The target is the Wadjet protein JetD C-terminal domain-containing protein: MNWTVLKSLNEIYETGKTKKKISLIDNPDVRHLIKNTKELGEFKDDIVKLEGFDTLYQMKFLLNYNNYLNFLKSNNLLKPQTRFHESDINVLMDLDDRMKNRELEVIRDQIISNEETVRGVSQMFFRDEKYLEGKLSLVGAVKQILQIESLANDKDQQYLYVLGCKAPERIVLCENLDFLKRPTLPRANNIELWYAGGKNIAKLDHIDARGLPIYYSGDWDYDGLKIFEAVKQKLPEIKLLIPNGLPREISTTNHLSLWKNTYLSGLDKNLFVGAAEKLITRLIENDQWIIEESNDLLRMLGLR

Starting minibinder: MVKVREYDGELSFAEAINAYQSDDPDTVVLHVLIFDDDGRAKKYVVEGSEDEIDEMLDAGEDAIEEYRRR

In silico complex, binder last:
Amino acid sequence: MNWTVLKSLNEIYETGKTKKKISLIDNPDVRHLIKNTKELGEFKDDIVKLEGFDTLYQMKFLLNYNNYLNFLKSNNLLKPQTRFHESDINVLMDLDDRMKNRELEVIRDQIISNEETVRGVSQMFFRDEKYLEGKLSLVGAVKQILQIESLANDKDQQYLYVLGCKAPERIVLCENLDFLKRPTLPRANNIELWYAGGKNIAKLDHIDARGLPIYYSGDWDYDGLKIFEAVKQKLPEIKLLIPNGLPREISTTNHLSLWKNTYLSGLDKNLFVGAAEKLITRLIENDQWIIEESNDLLRMLGLR
Amino acid sequence: MVKVREYDGELSFAEAINAYQSDDPDTVVLHVLIFDDDGRAKKYVVEGSEDEIDEMLDAGEDAIEEYRRR
Repeated sequence: MNWTVLKSLNEIYETGKTKKKISLIDNPDVRHLIKNTKELGEFKDDIVKLEGFDTLYQMKFLLNYNNYLNFLKSNNLLKPQTRFHESDINVLMDLDDRMKNRELEVIRDQIISNEETVRGVSQMFFRDEKYLEGKLSLVGAVKQILQIESLANDKDQQYLYVLGCKAPERIVLCENLDFLKRPTLPRANNIELWYAGGKNIAKLDHIDARGLPIYYSGDWDYDGLKIFEAVKQKLPEIKLLIPNGLPREISTTNHLSLWKNTYLSGLDKNLFVGAAEKLITRLIENDQWIIEESNDLLRMLGLR
Repeated sequence: MVKVREYDGELSFAEAINAYQSDDPDTVVLHVLIFDDDGRAKKYVVEGSEDEIDEMLDAGEDAIEEYRRR
């Protein structure tokens, strides 16, 4: 059962229903609950809880779901593009525990020094050299937990998403998928959205803004602003959007992107001037960050 | 489930974006561009309602990779 299905079952548990989705209806475990045990039902456009579902969920799912949610949150792995199988989450949790207990330091050093491949890591931790093939998000999560930057033959992801509109007036390159998941707003305002996928910006060598003004939207934390520095080098015309979301505490959110103890955390002072410099300084001083989805896109663009 | 179509051949970035294929205001069109080493793009066009596109984006690059291998 993947994370999307687990979320949907928890939504049914908490609210009584969730919207019908093909991925949910075609899931064998969900179909069993609808067709055989009848602990779930179909009503109009929804899947709804029936008698016995709460007891089943509490017995079989609730503890595990909470553990998975807490793990994924704590490691900043709850991203819009995240789709892990339950067994994958369990492997990631085991790796995280072993890293924290310093049980993997020798293996991690060997992975780095021997320039280990994705297939090698797949064999080491999933016991199948082909398991990680085509599972880019899972490979990324493994690298993040092991704190390694790359694996040999770990090709840059060459995918770019473009959410188009009929008559685009501007482009926003987004660090995360949250704005693309709500396409009505940008389409109604002639905003073309791009998603290039996290820290890997090599894809930006092949793009063309077509004379449209281009803006950058991302998390305002150390890594998010470092990504913007690299994006600005590839796209000198890109303009950084100033966030308007409420700051969050790094310590209380267990956020992994930590500020450095230097002026602007060593970020390029020529790129972060005026309002941006002042906001970054305040975020550093208060040990805070701003998540991209907390922002109002139209207000950042001055369109209201 | 969204409707996915692959375009034959390789496109420039501008050609890939300009090949927009829906006039239905209720249909969301997501372009998924895959670049080769020379900067030519192959394109998948993913069409659906807002809810269907949301579900596809939750599936992320893993789902796109599955469609690409078909």

All structures and binding effects here came from computed models of the complex, not from measurements.

The Q21->Y + D37->E + E61->P variant was predicted to associate with the target more readily than the starting design, and became the running best. In the binder's first helix, Y21 reached target K166, where glutamine had no stable partner. P61 kept the third helix against target Y159, while loop position 37 lost a faint touch on target Q158. The binder shifted, bringing its S22 and D24 backbones into hydrogen bonds with target R187. Any of the three mutations could have contributed.

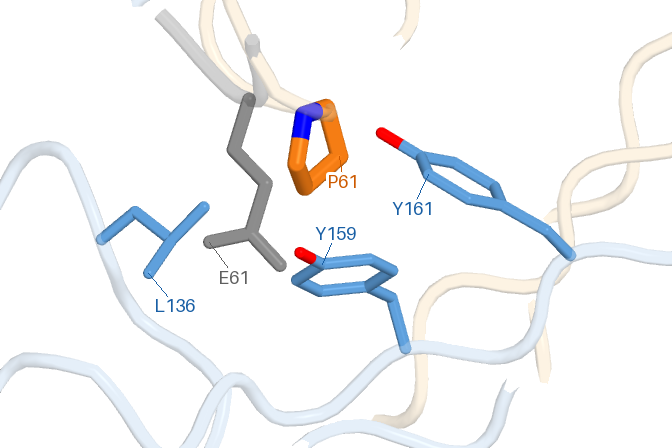
E61->P near target L136, Y159 and Y161, with the old side chain gray, the new one orange and target residues blue. Each close-up shows one of several predicted models, with close polar atoms joined by dashes; some don't hold up in repeat predictions, and the text doesn't count them.

I17->Q + D54->A + P61->D against the running best: the predicted advantage went to the running best. Q17 hydrogen-bonded to the backbone of target D208 and D61 to target Y161, while A54 gave up a salt bridge to target K181. Polar groups must shed water to enter an interface, and the new bonds may not have repaid that cost.

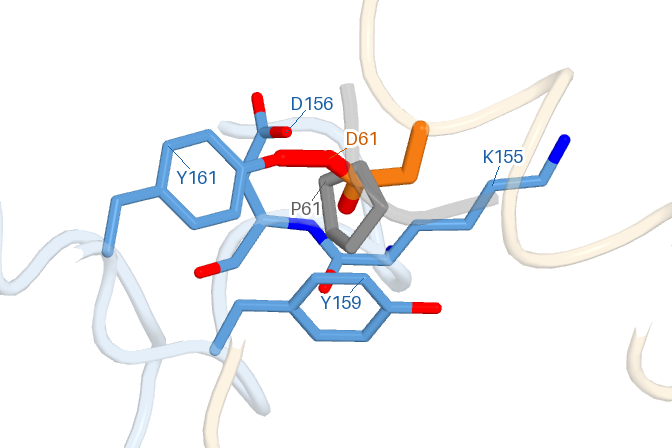
P61->D beside target K155, D156, Y159 and Y161.

F13->V + E37->I + G60->M + R68->D made for a worse binder in the models. The smaller V13 lost phenylalanine's contact with target V162, and D68 put a negative charge near target E129. M60 settled against target Y161 and I37 grazed target M124, but the binder moved and its F35 lost a backbone hydrogen bond to target Q158. Lost packing, repulsion and weaker strand pairing were all plausible costs.

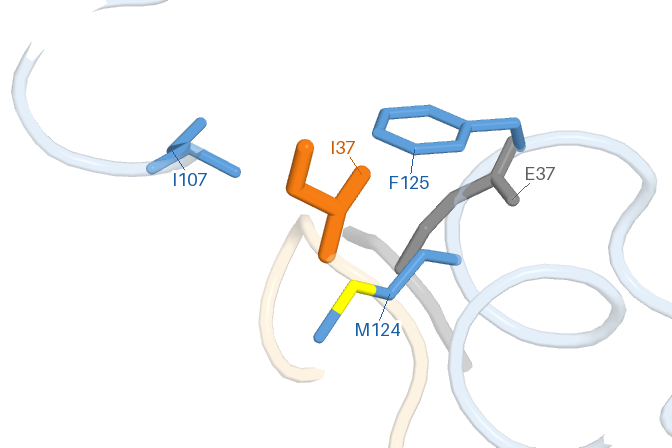
E37->I with target I107, M124 and F125.

Introducing E6->D + E65->R greatly impaired predicted binding. Neither position, in the first strand and third helix respectively, held a stable target contact before or after. The binder shifted, losing contacts with target V162, R187 and R210, but the mutated residues' own contacts did not explain why.

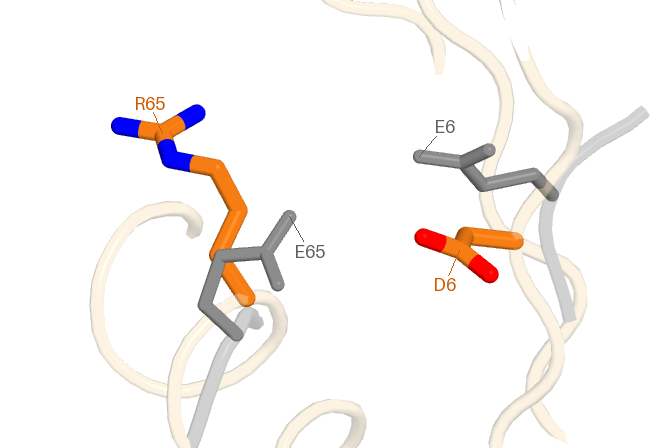
E6->D and E65->R, with no target residue close enough to draw.

With I17->Q + P61->D, computed affinity fell far below that of the running best. Q17 lay against target R210, D61 again hydrogen-bonded to target Y161, and binder A14 came away from R210. This was the second variant without D54->A, and it fared worse still, suggesting that the earlier setback came from this polar pair rather than the missing salt bridge.

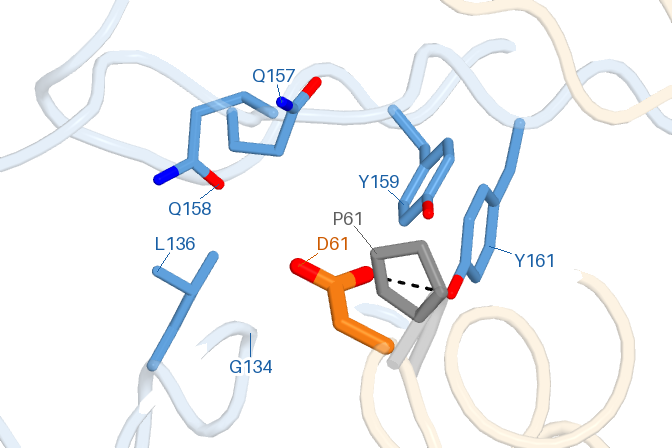
P61->D among target L136, Q157, Q158, Y159 and Y161.

The S12->D + E37->D + K42->R + P61->R variant was predicted to associate far less readily than the running best. It could not be placed reliably on the target, so there were no new contacts to interpret. Of the replaced residues, only P61 had been in steady contact, with target Y159, which made R61 a suspect but no more.

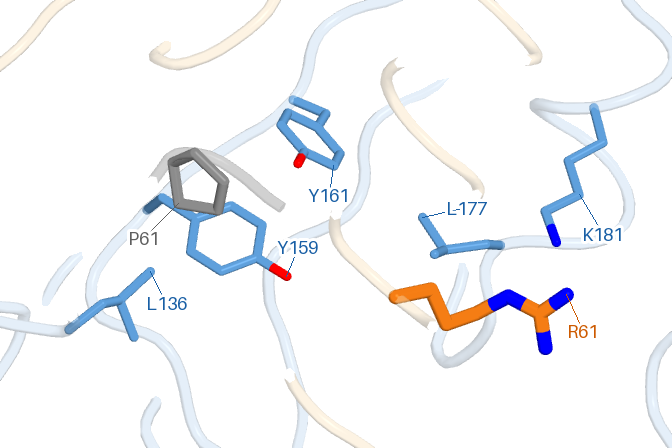
P61->R laid onto the earlier design's pose, near target Y159, Y161, L177 and K181.

Between F13->Y + P61->W + R69->F and the running best, the running best had a large predicted advantage. Y13 added a hydrogen bond to target E192, W61 covered target Y159 and Y161, and F69 stayed off the interface. Meanwhile the pose shifted and binder L57 left target L180. The bulkier side chains may have made their contacts at the expense of the overall fit.

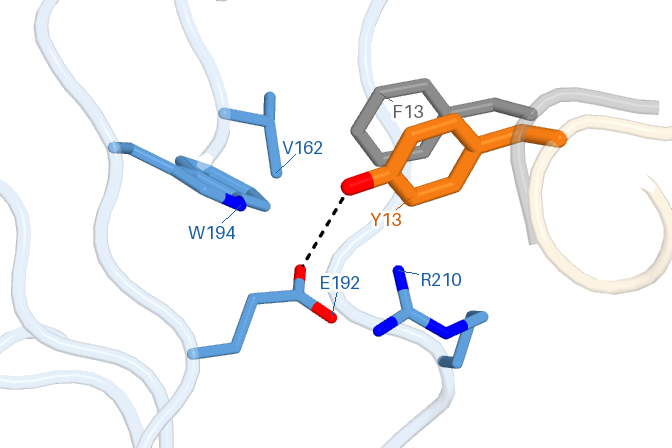
F13->Y with target V162, E192, W194 and R210.

G39->N + D62->N made for an essentially unchanged binder in the predictions, and was not kept. In the third strand, N39 rested on target H206 and bonded to it through the backbone, where glycine had only brushed it. N62, in the third helix, just reached target D156. The extra contacts brought no clear benefit.

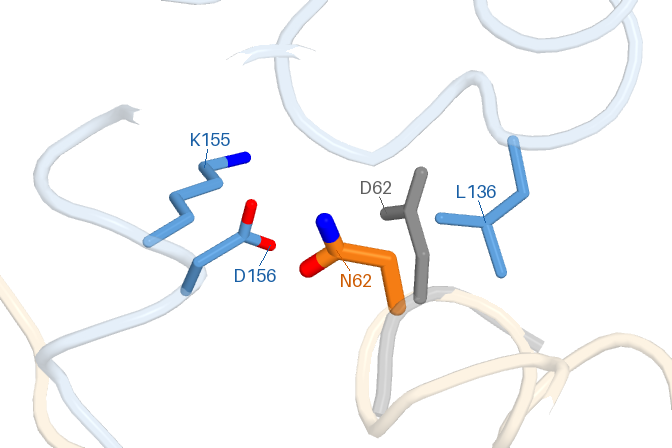
D62->N near target L136, K155 and D156.

Adding L30->Y + L33->Y + E66->I impaired modelled binding. Both tyrosines sat on the second strand, which paired with a target strand. Y33 kept its backbone bond to target L160 and extended to V162, but Y30 lost target Y161 while retaining L163. I66 made no stable contact, and binder D23 lost a salt bridge to target K166. Hydroxyl groups may have suited these largely nonpolar sites poorly.

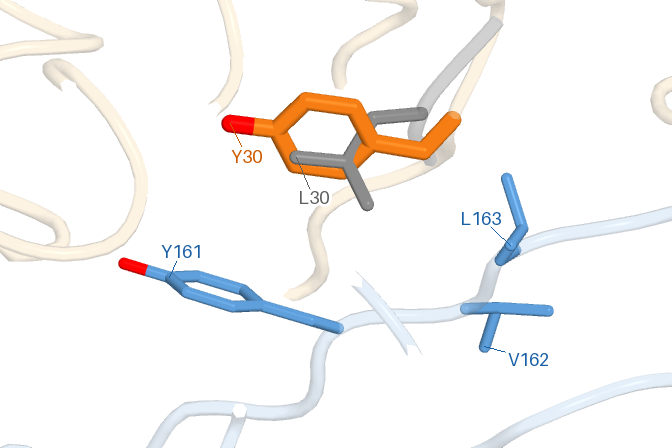
L30->Y alongside target Y161, V162 and L163.

With A14->V + V29->T + H31->L + L33->F, predicted affinity rose, and all four mutations entered the running best. V14 touched target D208 as well as R210, while T29 stayed peripheral. L31 and F33 preserved the backbone bonds to target V162 and L160, and the F33 ring lay across both residues. Binder F13 moved from target V162 onto L160, W194 and I207. A better-filled hydrophobic patch was the likely reason, though no mutation was isolated.

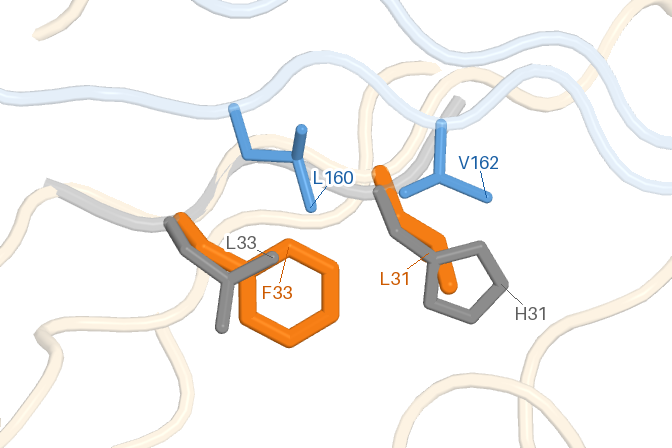
L33->F and H31->L opposite target L160 and V162.

The I34->H + D38->R + G39->H + M56->R variant was expected to associate much less readily than the running best. H34 exchanged target Q157 for Q158 and Y159, and neighboring binder F35 stopped packing against Q158. H39 leaned on target H206, while R38 and R56 lost light contacts with target H206 and Y161, respectively. Replacing two hydrophobic residues with polar ones may have unsettled the second strand and helix.

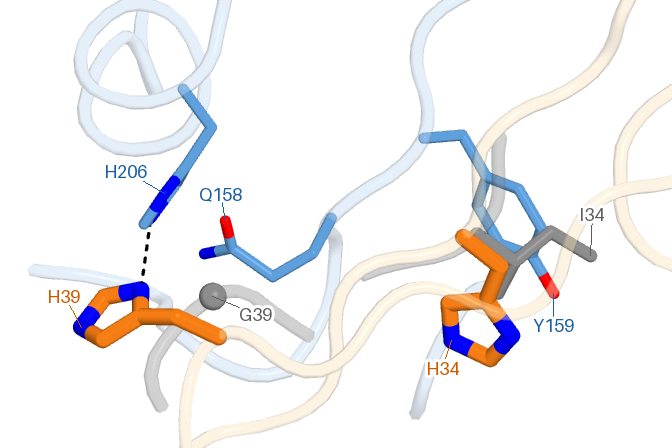
I34->H and G39->H with target Q158, Y159 and H206.

F13->Y + I17->L + S22->A + V32->A against the running best: predicted binding favored the running best. Y13 hydrogen-bonded to target D208 and R210 but left L160 and W194. L17 traded target V162 and R210 for G164, and binder F33 also lost V162. Both alanines kept their predecessors' contacts, so poorer hydrophobic packing around the first helix seemed the likelier cause.

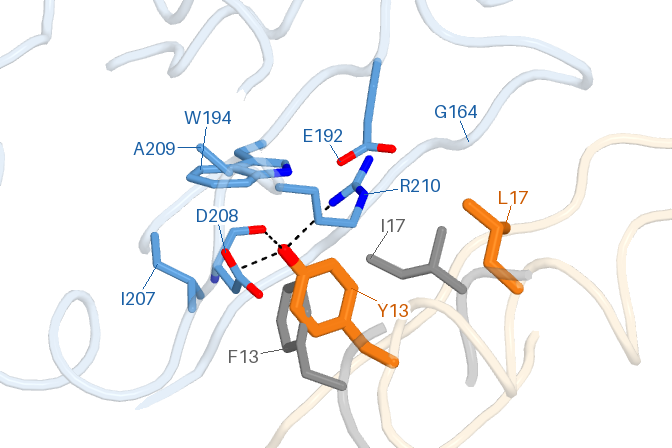
F13->Y and I17->L near target G164, W194, I207, D208 and R210.

D24->Y + D54->A made for a better predicted binder, which became the running best. In the loop after the first helix, D24 had offered just a backbone bond to target R187. Y24 lay against target G164 and C165, hydrogen-bonding to R187 and the G164 backbone. Binder Y20 also engaged G164, and binder Y21 moved from target K166 to P168. This tyrosine cluster may have supplied the gain. A54 still touched target K181, and its lost salt bridge again seemed dispensable.

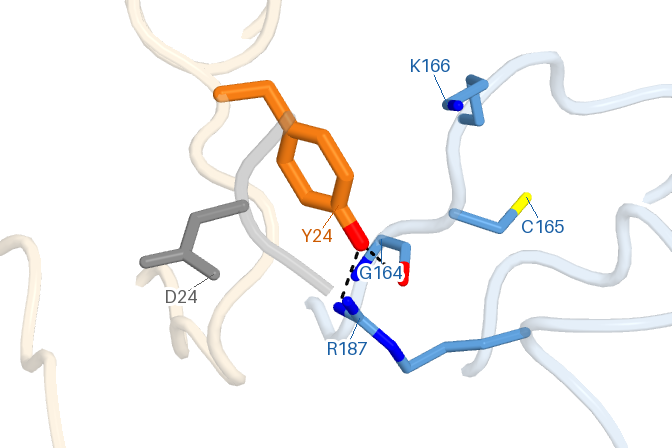
D24->Y beside target G164, C165, K166 and R187.

Introducing Y24->K + L30->F + G39->Q had little effect on predicted binding, so the running best stayed. K24 lost all of the tyrosine's contacts, F30 kept leucine's partners, target Y161 and L163, and Q39 pressed against target H206. Either the other mutations compensated, or Y24's own contacts mattered less than they appeared to. Binder Y20 and Y21 both held their places.

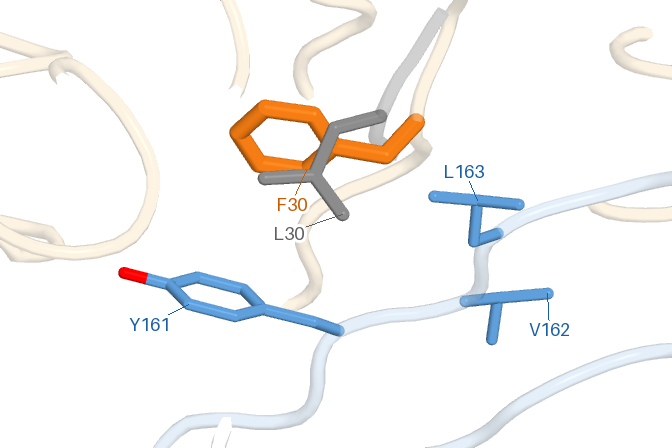
L30->F next to target Y161, V162 and L163.

With Y24->N + D58->E, computed affinity dropped relative to the running best. E58 preserved the second helix's salt bridge to target K181, but N24 only skimmed target R187. This time the neighbors were affected too: binder Y20 lost target G164, and Y21 slipped from target P168 back to K166. That wider loss could explain the contrast with the K24 variant.

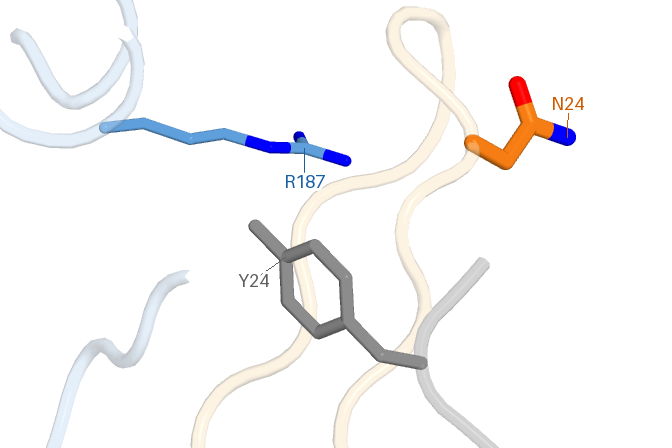
Y24->N near target R187.

The F13->L + Y21->E + Y24->D variant was predicted to associate less readily than the running best. L13 touched only target V162, leaving the patch around W194. E21 gave up target G164, P168 and E192 for contact with K166 and a salt bridge to R187, while D24 had no stable partner. Binder Y20 lost its bond to target G164. The new charge pair apparently could not replace the aromatic packing.

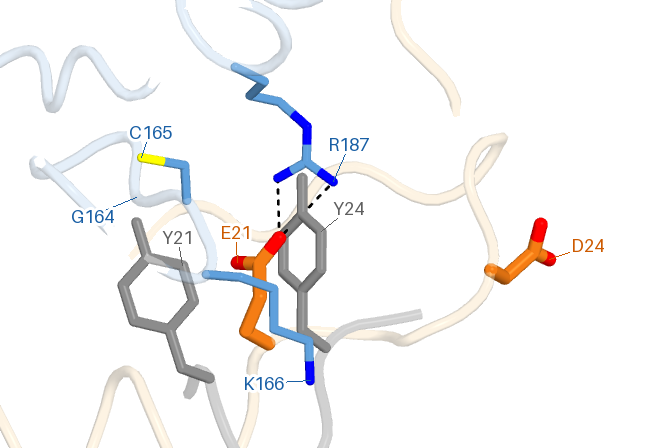
Y21->E and Y24->D with target G164, C165, K166 and R187.

Comparing F13->N + Y24->R + F35->L with the running best, the predicted advantage lay with the running best. L35 retained phenylalanine's contacts with target Q158, K203 and H206. N13 bonded to the backbone of target D208 but lost L160 and W194, and R24 made only a backbone bond to target R187. The pose shifted, and binder V14, I17 and Y20 each lost a contact, pointing to the first helix and its loop as the probable trouble.

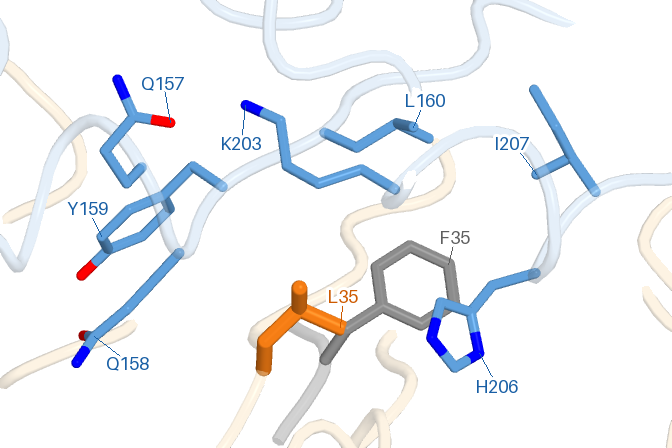
F35->L among target Q158, L160, K203, H206 and I207.

The best design overall carried A14->V + Q21->Y + D24->Y + V29->T + H31->L + L33->F + D37->E + D54->A + E61->P. It was predicted to bind far better than the start, through a confidently modelled interface.

Final sequence: MVKVREYDGELSFVEAINAYYSDYPDTVTLLVFIFDEDGRAKKYVVEGSEDEIAEMLDAGPDAIEEYRRR

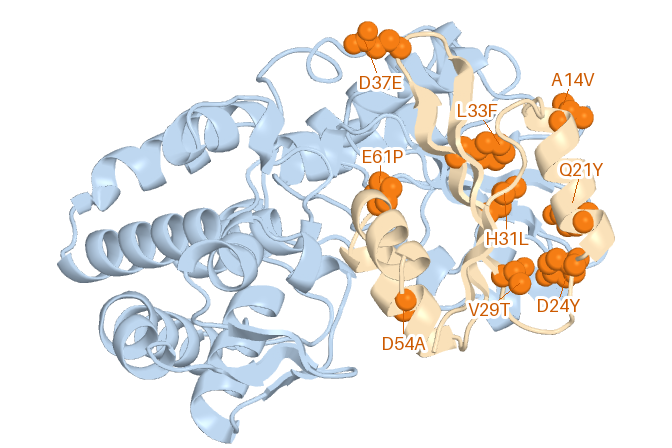
The final complex, with the target pale blue, the binder pale orange and side chains that differ from the start as orange spheres.

For this target, the predictions favored a binder strand whose backbone at positions 31, 33 and 35 paired with target V162, L160 and Q158, with hydrophobic side chains such as L31, F33 and F35. Beside it, they favored F13 against target L160, W194 and I207, supported by aliphatic V14 and I17. Binder Y20, Y21 and Y24 supplied rings and hydrogen bonds around target G164, although Y24 was replaceable in one combination. On the other flank, binder L30, V32 and L57 covered target Y161 and compact P61 met target Y159. Binder D58 supplied the salt bridge to target K181, while alanine sufficed at 54.

The predictions disfavored every variant that replaced F13 or P61, and those that broke the bond from binder Y20 to target G164, though these changes always came with others. Above all, they argued against trading hydrophobic packing for extra hydrogen bonds or salt bridges, and against assuming that mutations away from the interface are harmless.